Q: How does a nanobody grip a surface where small polar side chains and charges surround a few nonpolar ones? The site belongs to a GRAM domain-containing protein from the Asgard group.

Target sequence: MVKKVFQKRISEIRDKFKGKNIIISLNSANFFGQDSYKSRQIRGNGVLVLTQEELYFEMWHPKKVLKIPTTTILKVEITKSFLRKSVFRKLLKVMFQNENGEEEAAAWWVSSLDKWIEELEKVKQ

Starting nanobody: EVQLVESGGGLVQAGGSLRLSCAASGFTLSTYATTWYRQAPGKEREWVAAIKSDGFTMYADSVKGRFTISRDNSKNTVYLQMNSLKPEDTAVYYCNVLLEDSSGIRRPYWGQGTQVTVSS

Predicted starting complex, target first:
């Protein structure tokens, strides 16, 4: 139901990757936030895409884009807590150097979590 | 001891070219990705270009088509060829590598930087 109302947004986001080699993607990754947002975290579903160049996330609504070049990824892990909150589900957590060269983390709930970990470890080099 | 030393910066006229070098010691550069960042006065540091261990290259939109990153494994050195330089390219350029420790966690190492100044 919710996914159907955002089909146009999903198609718009996926069109950005037309003709690119997508390693793995998920149209409905649930974003749990990132360190730089501090007191006002924006959570929600979006499209998560991995290519050789980047891990790319864009929310269905509001428009929020997180681009993580694969060369900036510090660590990929599974966690049950993020931003000092316990979570009852396993999350994909990615630690990276942000555009300022400072350490930052972001986390998502994703289906096929083990596959996401595997592919991210391969491109992290 | 791990070291990265940038060189090749200087003053150049707009439209000109410079080649920056990042010489590494204490580790084998080709087994890691190498990234160039730059920082202009009063601005935040900016990701510019990267070369992965397998040779795959990536560029920020602002430099794509003008800058070329490459690596010479025999010299343990990464280069940034900068063509068609603009005043907005004026910055200190830093090279950066993420070296993996024994725990599998990557740690950043930075050079001291090299100044590039592009005059109009």
């Amino acid at each position: 139901m919710v996914k159907k109302v955002f089909q146009k947004r999903i198609s718009e986001i996926r069109d950005k990757f037309k003709g690119k080699n997508i390693i793995i993607s998920l149209n409905s990754a649930n974003f749990f936030g990132q360190d730089s947002y501090k007191s006002r975290q924006i959570r929600g579903n979006g499209v998560l895409v991995l290519t050789q160049e980047e891990l790319y996330f864009e929310m269905w609504h509001p428009k929020k884009v997180l681009k993580i070049p694969t060369t900036t990824i510090l660590k990929v892990e599974i966690t049950k807590s993020f931003l000092r909150k316990s979570v009852f589900r396993k999350l994909l957590k990615v630690m990276f150097q942000n555009e300022n060269g400072e350490e930052e983390a972001a986390a998502w709930w994703v289906s096929s979590l083990d596959k996401w970990i595997e592919e991210l470890e391969k491109v992290k080099q | 001891e791990v070291q990265l030393v940038e060189s090749g910066g200087g003053l150049v006229q707009a439209g000109g070219s410079l080649r920056l070098s990042c010489a590494a010691s204490g580790f084998t550069l080709s087994t890691y990705a190498t990234t160039w960042y730059r920082q202009a006065p009063g601005k935040e540091r900016e990701w510019v270009a990267a070369i992965k261990s397998d040779g795959f290259t990536m560029y920020a939109d602002s430099v794509k088509g003008r800058f070329t990153i490459s690596r010479d494994n025999s010299k343990n050195t990464v280069y940034l060829q900068m063509n068609s330089l603009k005043p907005e390219d004026t910055a200190v350029y830093y090279c950066n590598v993420l070296l993996e420790d024994s725990s599998g966690i990557r740690r950043p190492y930075w050079g001291q930087g090299t100044q590039v100044t592009v005059s109009s």

A: It must cover the nonpolar groups while leaving polar ones with partners or water. Here its CDRs and framework meet target T71, L74 and their neighbors. All structures and outcomes are computed, not measured. Numbering is sequential along each chain, with no antibody scheme. Each candidate edits the template, meaning the best nanobody so far.

Q: Binder L98, in CDR3, rests against target T72 and L74. Is L98W predicted to raise, lower or preserve binding?

A: Lower it. The complex has no reliable pose, so new contacts are unknown. The indole may be too bulky here.

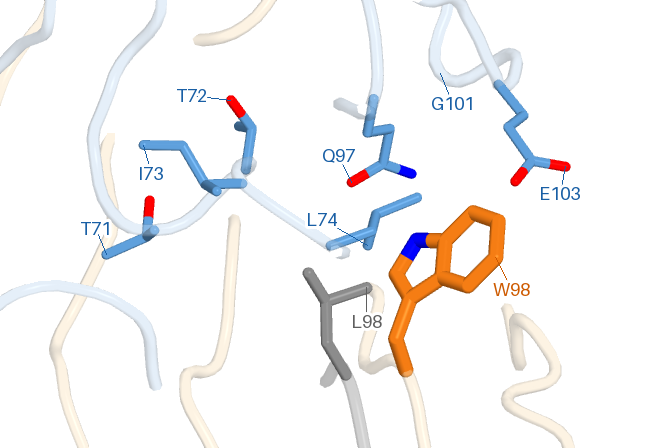
L98W near target T72 and L74, with the old side chain gray, the new one orange and the target's residues blue. The close-ups each come from a single predicted structure, whose polar contacts are dashed; a bond that most other predictions lack is treated as absent in the text.

Q: P108, also in CDR3, grazes target Q97. Is P108Q an improvement?

A: No, it's a predicted step backward, again with an uncertain pose. Proline restricts the backbone, so it may help shape the loop.

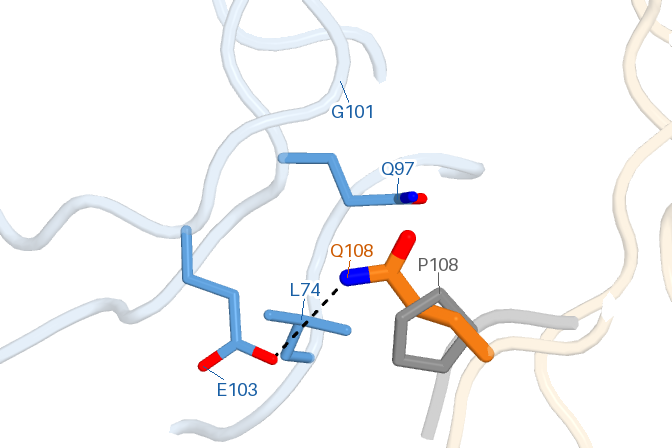
P108Q near target L74, Q97 and E103.

Q: T35 in CDR1 brushes target T71, and F56 in CDR2 lies against target Q52 and E53. Does T35K/F56A reduce binding?

A: Yes, predicted binding falls, and the nanobody cannot be placed with confidence. Either a crowded lysine or the missing ring could be responsible.

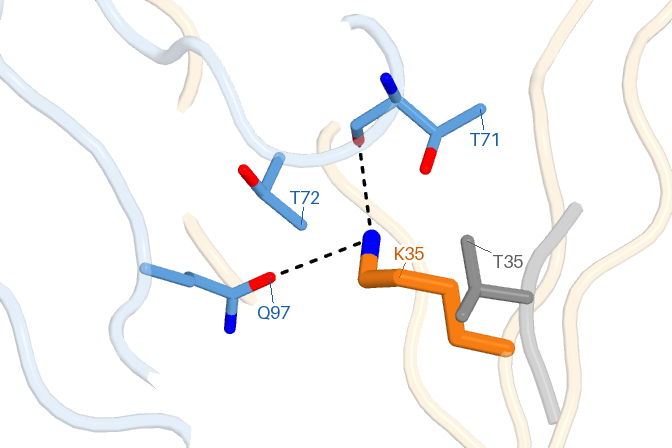
T35K near target T71, T72 and Q97.

Q: N96 and P108, in CDR3, both make only slight contact with target Q97. Is N96G/P108A a tighter or looser binder?

A: Looser, by prediction, with no dependable pose. Both edits free the backbone and could slacken CDR3. The starting nanobody remains the template.

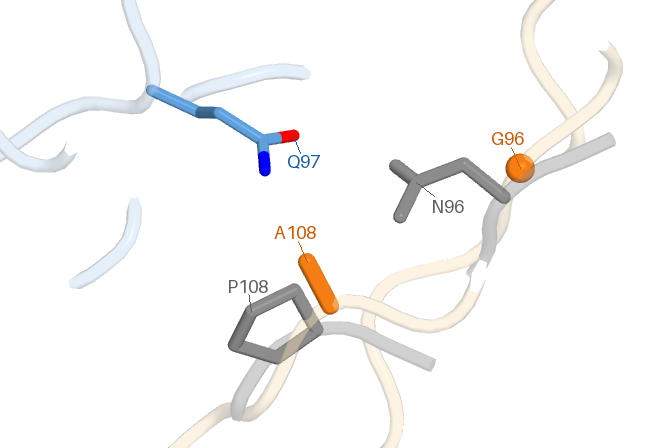
N96G/P108A near target Q97.

Q: I105, in CDR3, leans on target K75. What does I105Y do to binding?

A: It raises predicted binding. Tyrosine reaches target L74, K75 and M95 and hydrogen-bonds to E103, while framework W47 gains a hydrogen bond to target T71. The ring probably suits this nonpolar patch, with its hydroxyl serving the acidic edge. I105Y enters the template.

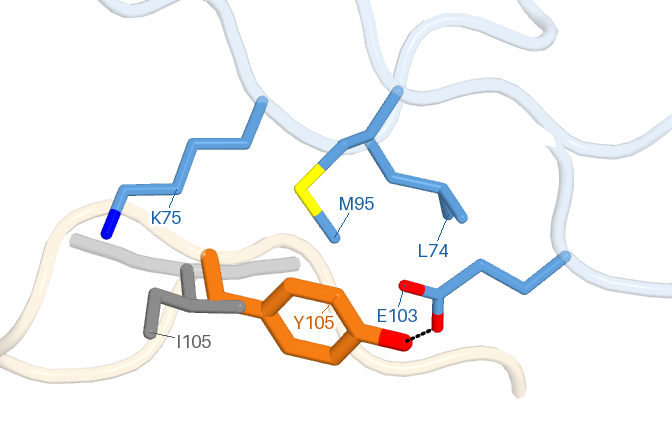
I105Y with target L74, K75, M95 and E103.

Q: F56 contacts target Q52 and E53, and L98 contacts target T72 and L74. Does F56H/L98P improve on the template?

A: Yes, it's a predicted improvement, and both edits carry forward. H56 hydrogen-bonds to target E53, and P98 keeps L74, possibly stiffening CDR3. In the framework, Y37 now lies against target N100 and G101, and W47 forms a backbone hydrogen bond with target E99; their bonds to Q97 and T71, respectively, disappear. Neither edit can take sole credit.

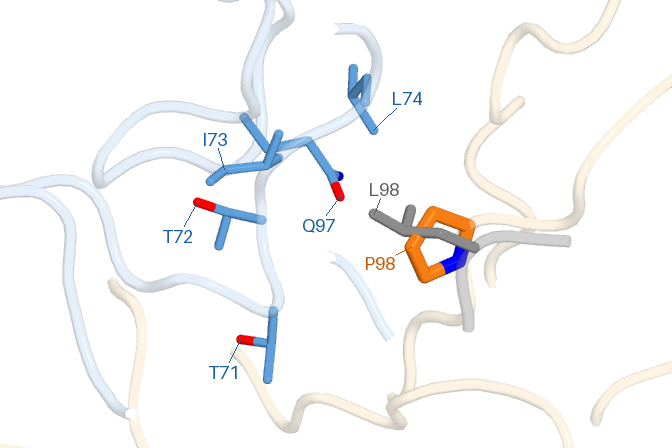
L98P near target T72, L74 and Q97.

Q: P98 touches target L74, and in this template Y105 sits on target K75 and M95. Does P98I/Y105E weaken binding?

A: Yes, sharply, in the prediction. I98 reaches target T72, L74 and Q97, but E105 has no lasting contact, and binder R106 loses its backbone bond with L74. Glutamate likely covers the patch poorly and may be repelled by target E103, though losing proline could also matter.

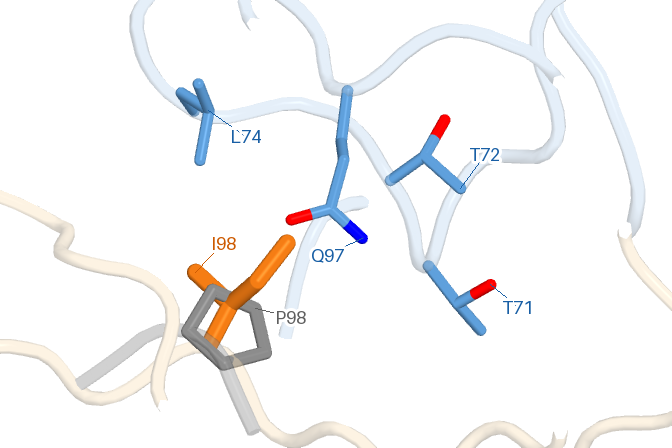
P98I near target T72, L74 and Q97.

Q: In CDR1, T31 skims target Q125 and T35 skims target T71. Is T31L/T35L tighter or looser?

A: Much looser, as modelled. L31 stays marginal, L35 presses against T71, and binder P108 loses touch with target E103. The larger residue at 35 may shift the fit, but the contacts don't clearly explain so large a drop.

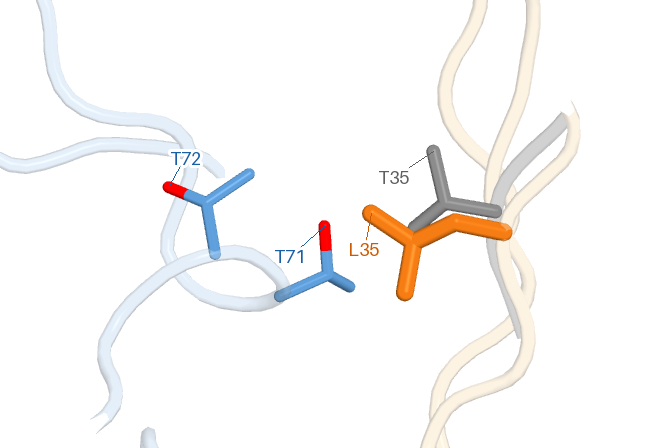
T35L beside target T71 and T72.

Q: A33 in CDR1 sits against target T71, and S53 in CDR2 hardly meets target Q125. Does A33P/S53D raise, lower or preserve binding?

A: It preserves predicted binding, so the template stays. P33 still meets T71 and D53 remains peripheral, although binder W47 loses contact with target P69. Proline seems compact enough for this spot.

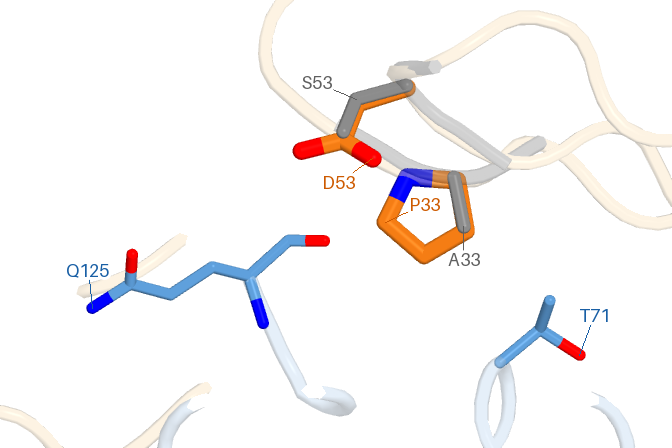
A33P/S53D with target T71 and Q125.

Q: H56 touches and hydrogen-bonds to target E53. Is H56E an improvement?

A: No, it's a large predicted step backward. E56 holds no steady contact with the target, probably because the two carboxylates repel.

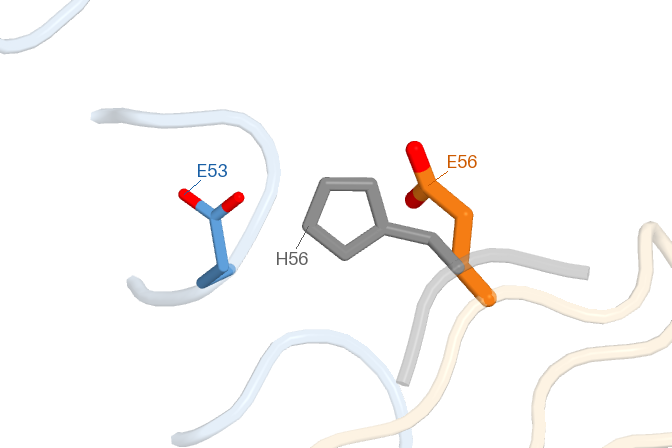
H56E near target E53.

Q: R106, in CDR3, contacts target L74 and K124 and hydrogen-bonds to the backbone of each, despite K124's nearby positive charge. Does R106V reduce binding?

A: Yes, the computed loss is large. Valine retains only the L74 contact, with neither hydrogen bond. Binder Y105 leaves target K75 and M95, and binder K52 loses a bond to target Q52; new bonds from binder A33 and S53 to target Q125 don't compensate. Arginine's reach and hydrogen bonding apparently outweigh the repulsion.

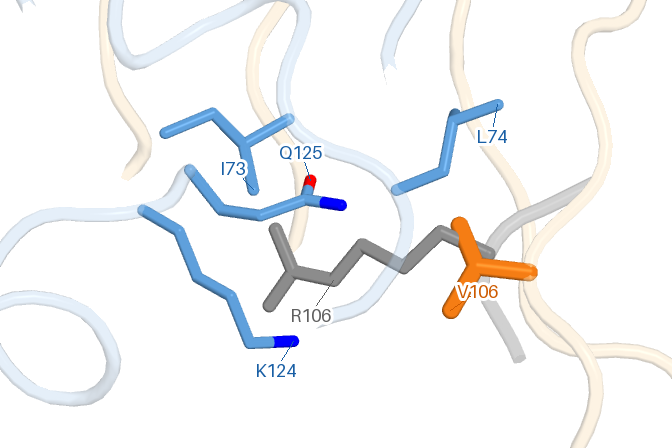
R106V with target L74, K124 and Q125.

Q: H56 bonds to target E53, while Y105 covers target K75 and M95. Is H56K/Y105W tighter or looser?

A: Far looser, by prediction. W105 keeps both contacts, but K56 finds no stable partner, despite its charge complementing E53. Flexible lysine may prefer water, although tryptophan, lacking the hydroxyl, could share the blame.

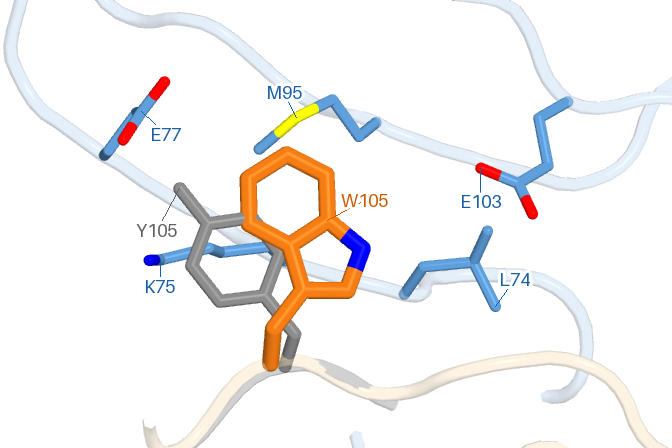
Y105W with target K75, M95 and E103.

Q: L29 in CDR1 has no regular target contact, and H56 has its bond to target E53. How does L29F/H56L affect binding?

A: Predicted binding rises, and both edits join the template. L56 gives up the hydrogen bond but lies against target Q52 and E53, plausibly covering their side-chain carbons. F29 stays off the target, yet could contribute by shaping CDR1.

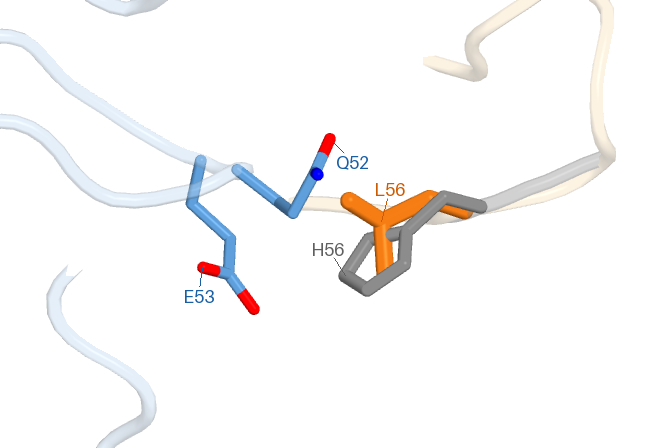
H56L with target Q52 and E53.

Q: A33 rests on target T71, which T35 only brushes. Is A33F/T35S an improvement?

A: No, it's a major predicted setback. F33 still touches T71 and S35 remains marginal, but binder K52 again loses a hydrogen bond to target Q52. The ring may crowd this region, though serine's part is unresolved.

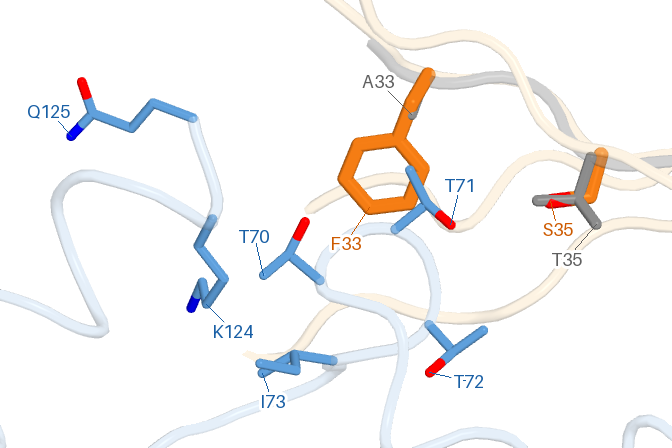
A33F/T35S near target T70, T71 and T72.

Q: L56 contacts target Q52 and E53. Y105 here covers target L74, K75 and M95 and bonds to E103. Does L56T/Y105H reduce binding?

A: Yes, it reduces predicted binding. T56 reaches only E53, and H105 keeps the packing but lacks the E103 bond. Both replacements may simply be too short.

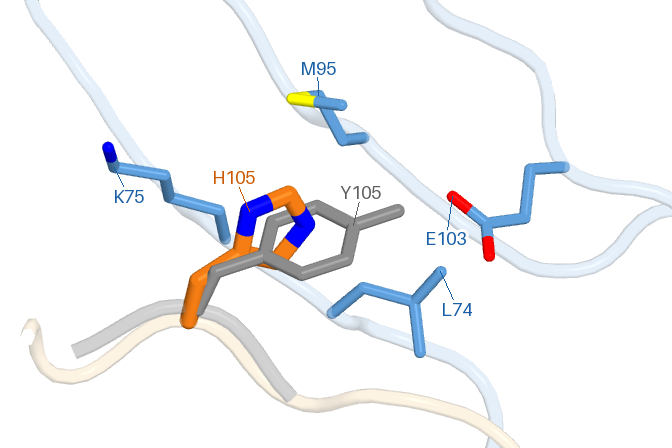
Y105H with target L74, K75, M95 and E103.

Q: Which design comes out best?

A: The one carrying L29F/F56L/L98P/I105Y. It is predicted to bind far better than the start, with a confidently modelled interface.

Final nanobody: EVQLVESGGGLVQAGGSLRLSCAASGFTFSTYATTWYRQAPGKEREWVAAIKSDGLTMYADSVKGRFTISRDNSKNTVYLQMNSLKPEDTAVYYCNVPLEDSSGYRRPYWGQGTQVTVSS

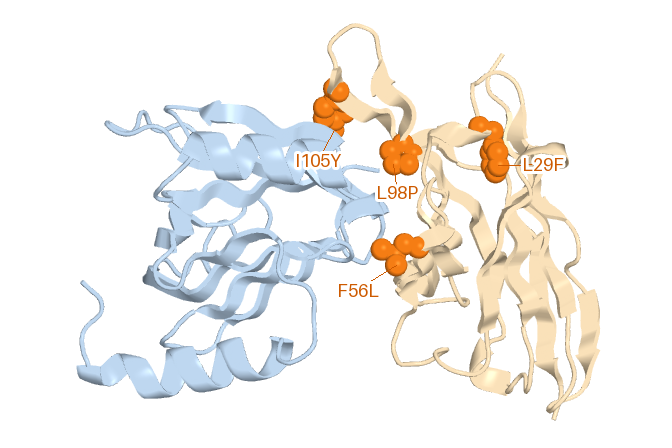
The final complex, with the target pale blue, the binder pale orange and side chains that differ from the start as orange spheres.

Q: What does this target want from a binder?

A: The predictions favor a CDR3 built around target L74. Its best-supported residues are tyrosine at 105, spanning L74, K75 and M95 and bonding to E103, and arginine at 106, bonding to the backbone of L74 and K124. Prolines at 98 and 108 lie against L74, though P98's benefit is never isolated.

Around target T71, the predictions favor compact residues at binder 33 and 35, with binder K52 bonding to target Q52 and V123. Position 56 does best with leucine against target Q52 and E53, in a design that also has F29. Framework Y37, E44, R45, W47 and W110 hold the target's E99 to G101 stretch, but no candidate edits them.

The predictions argue against glutamate at 56, tryptophan at 98, glutamine at 108 and valine at 106. On the weaker evidence of paired edits, they also discourage bulk at 33 or 35, lysine at 56 and replacing the tyrosine at 105.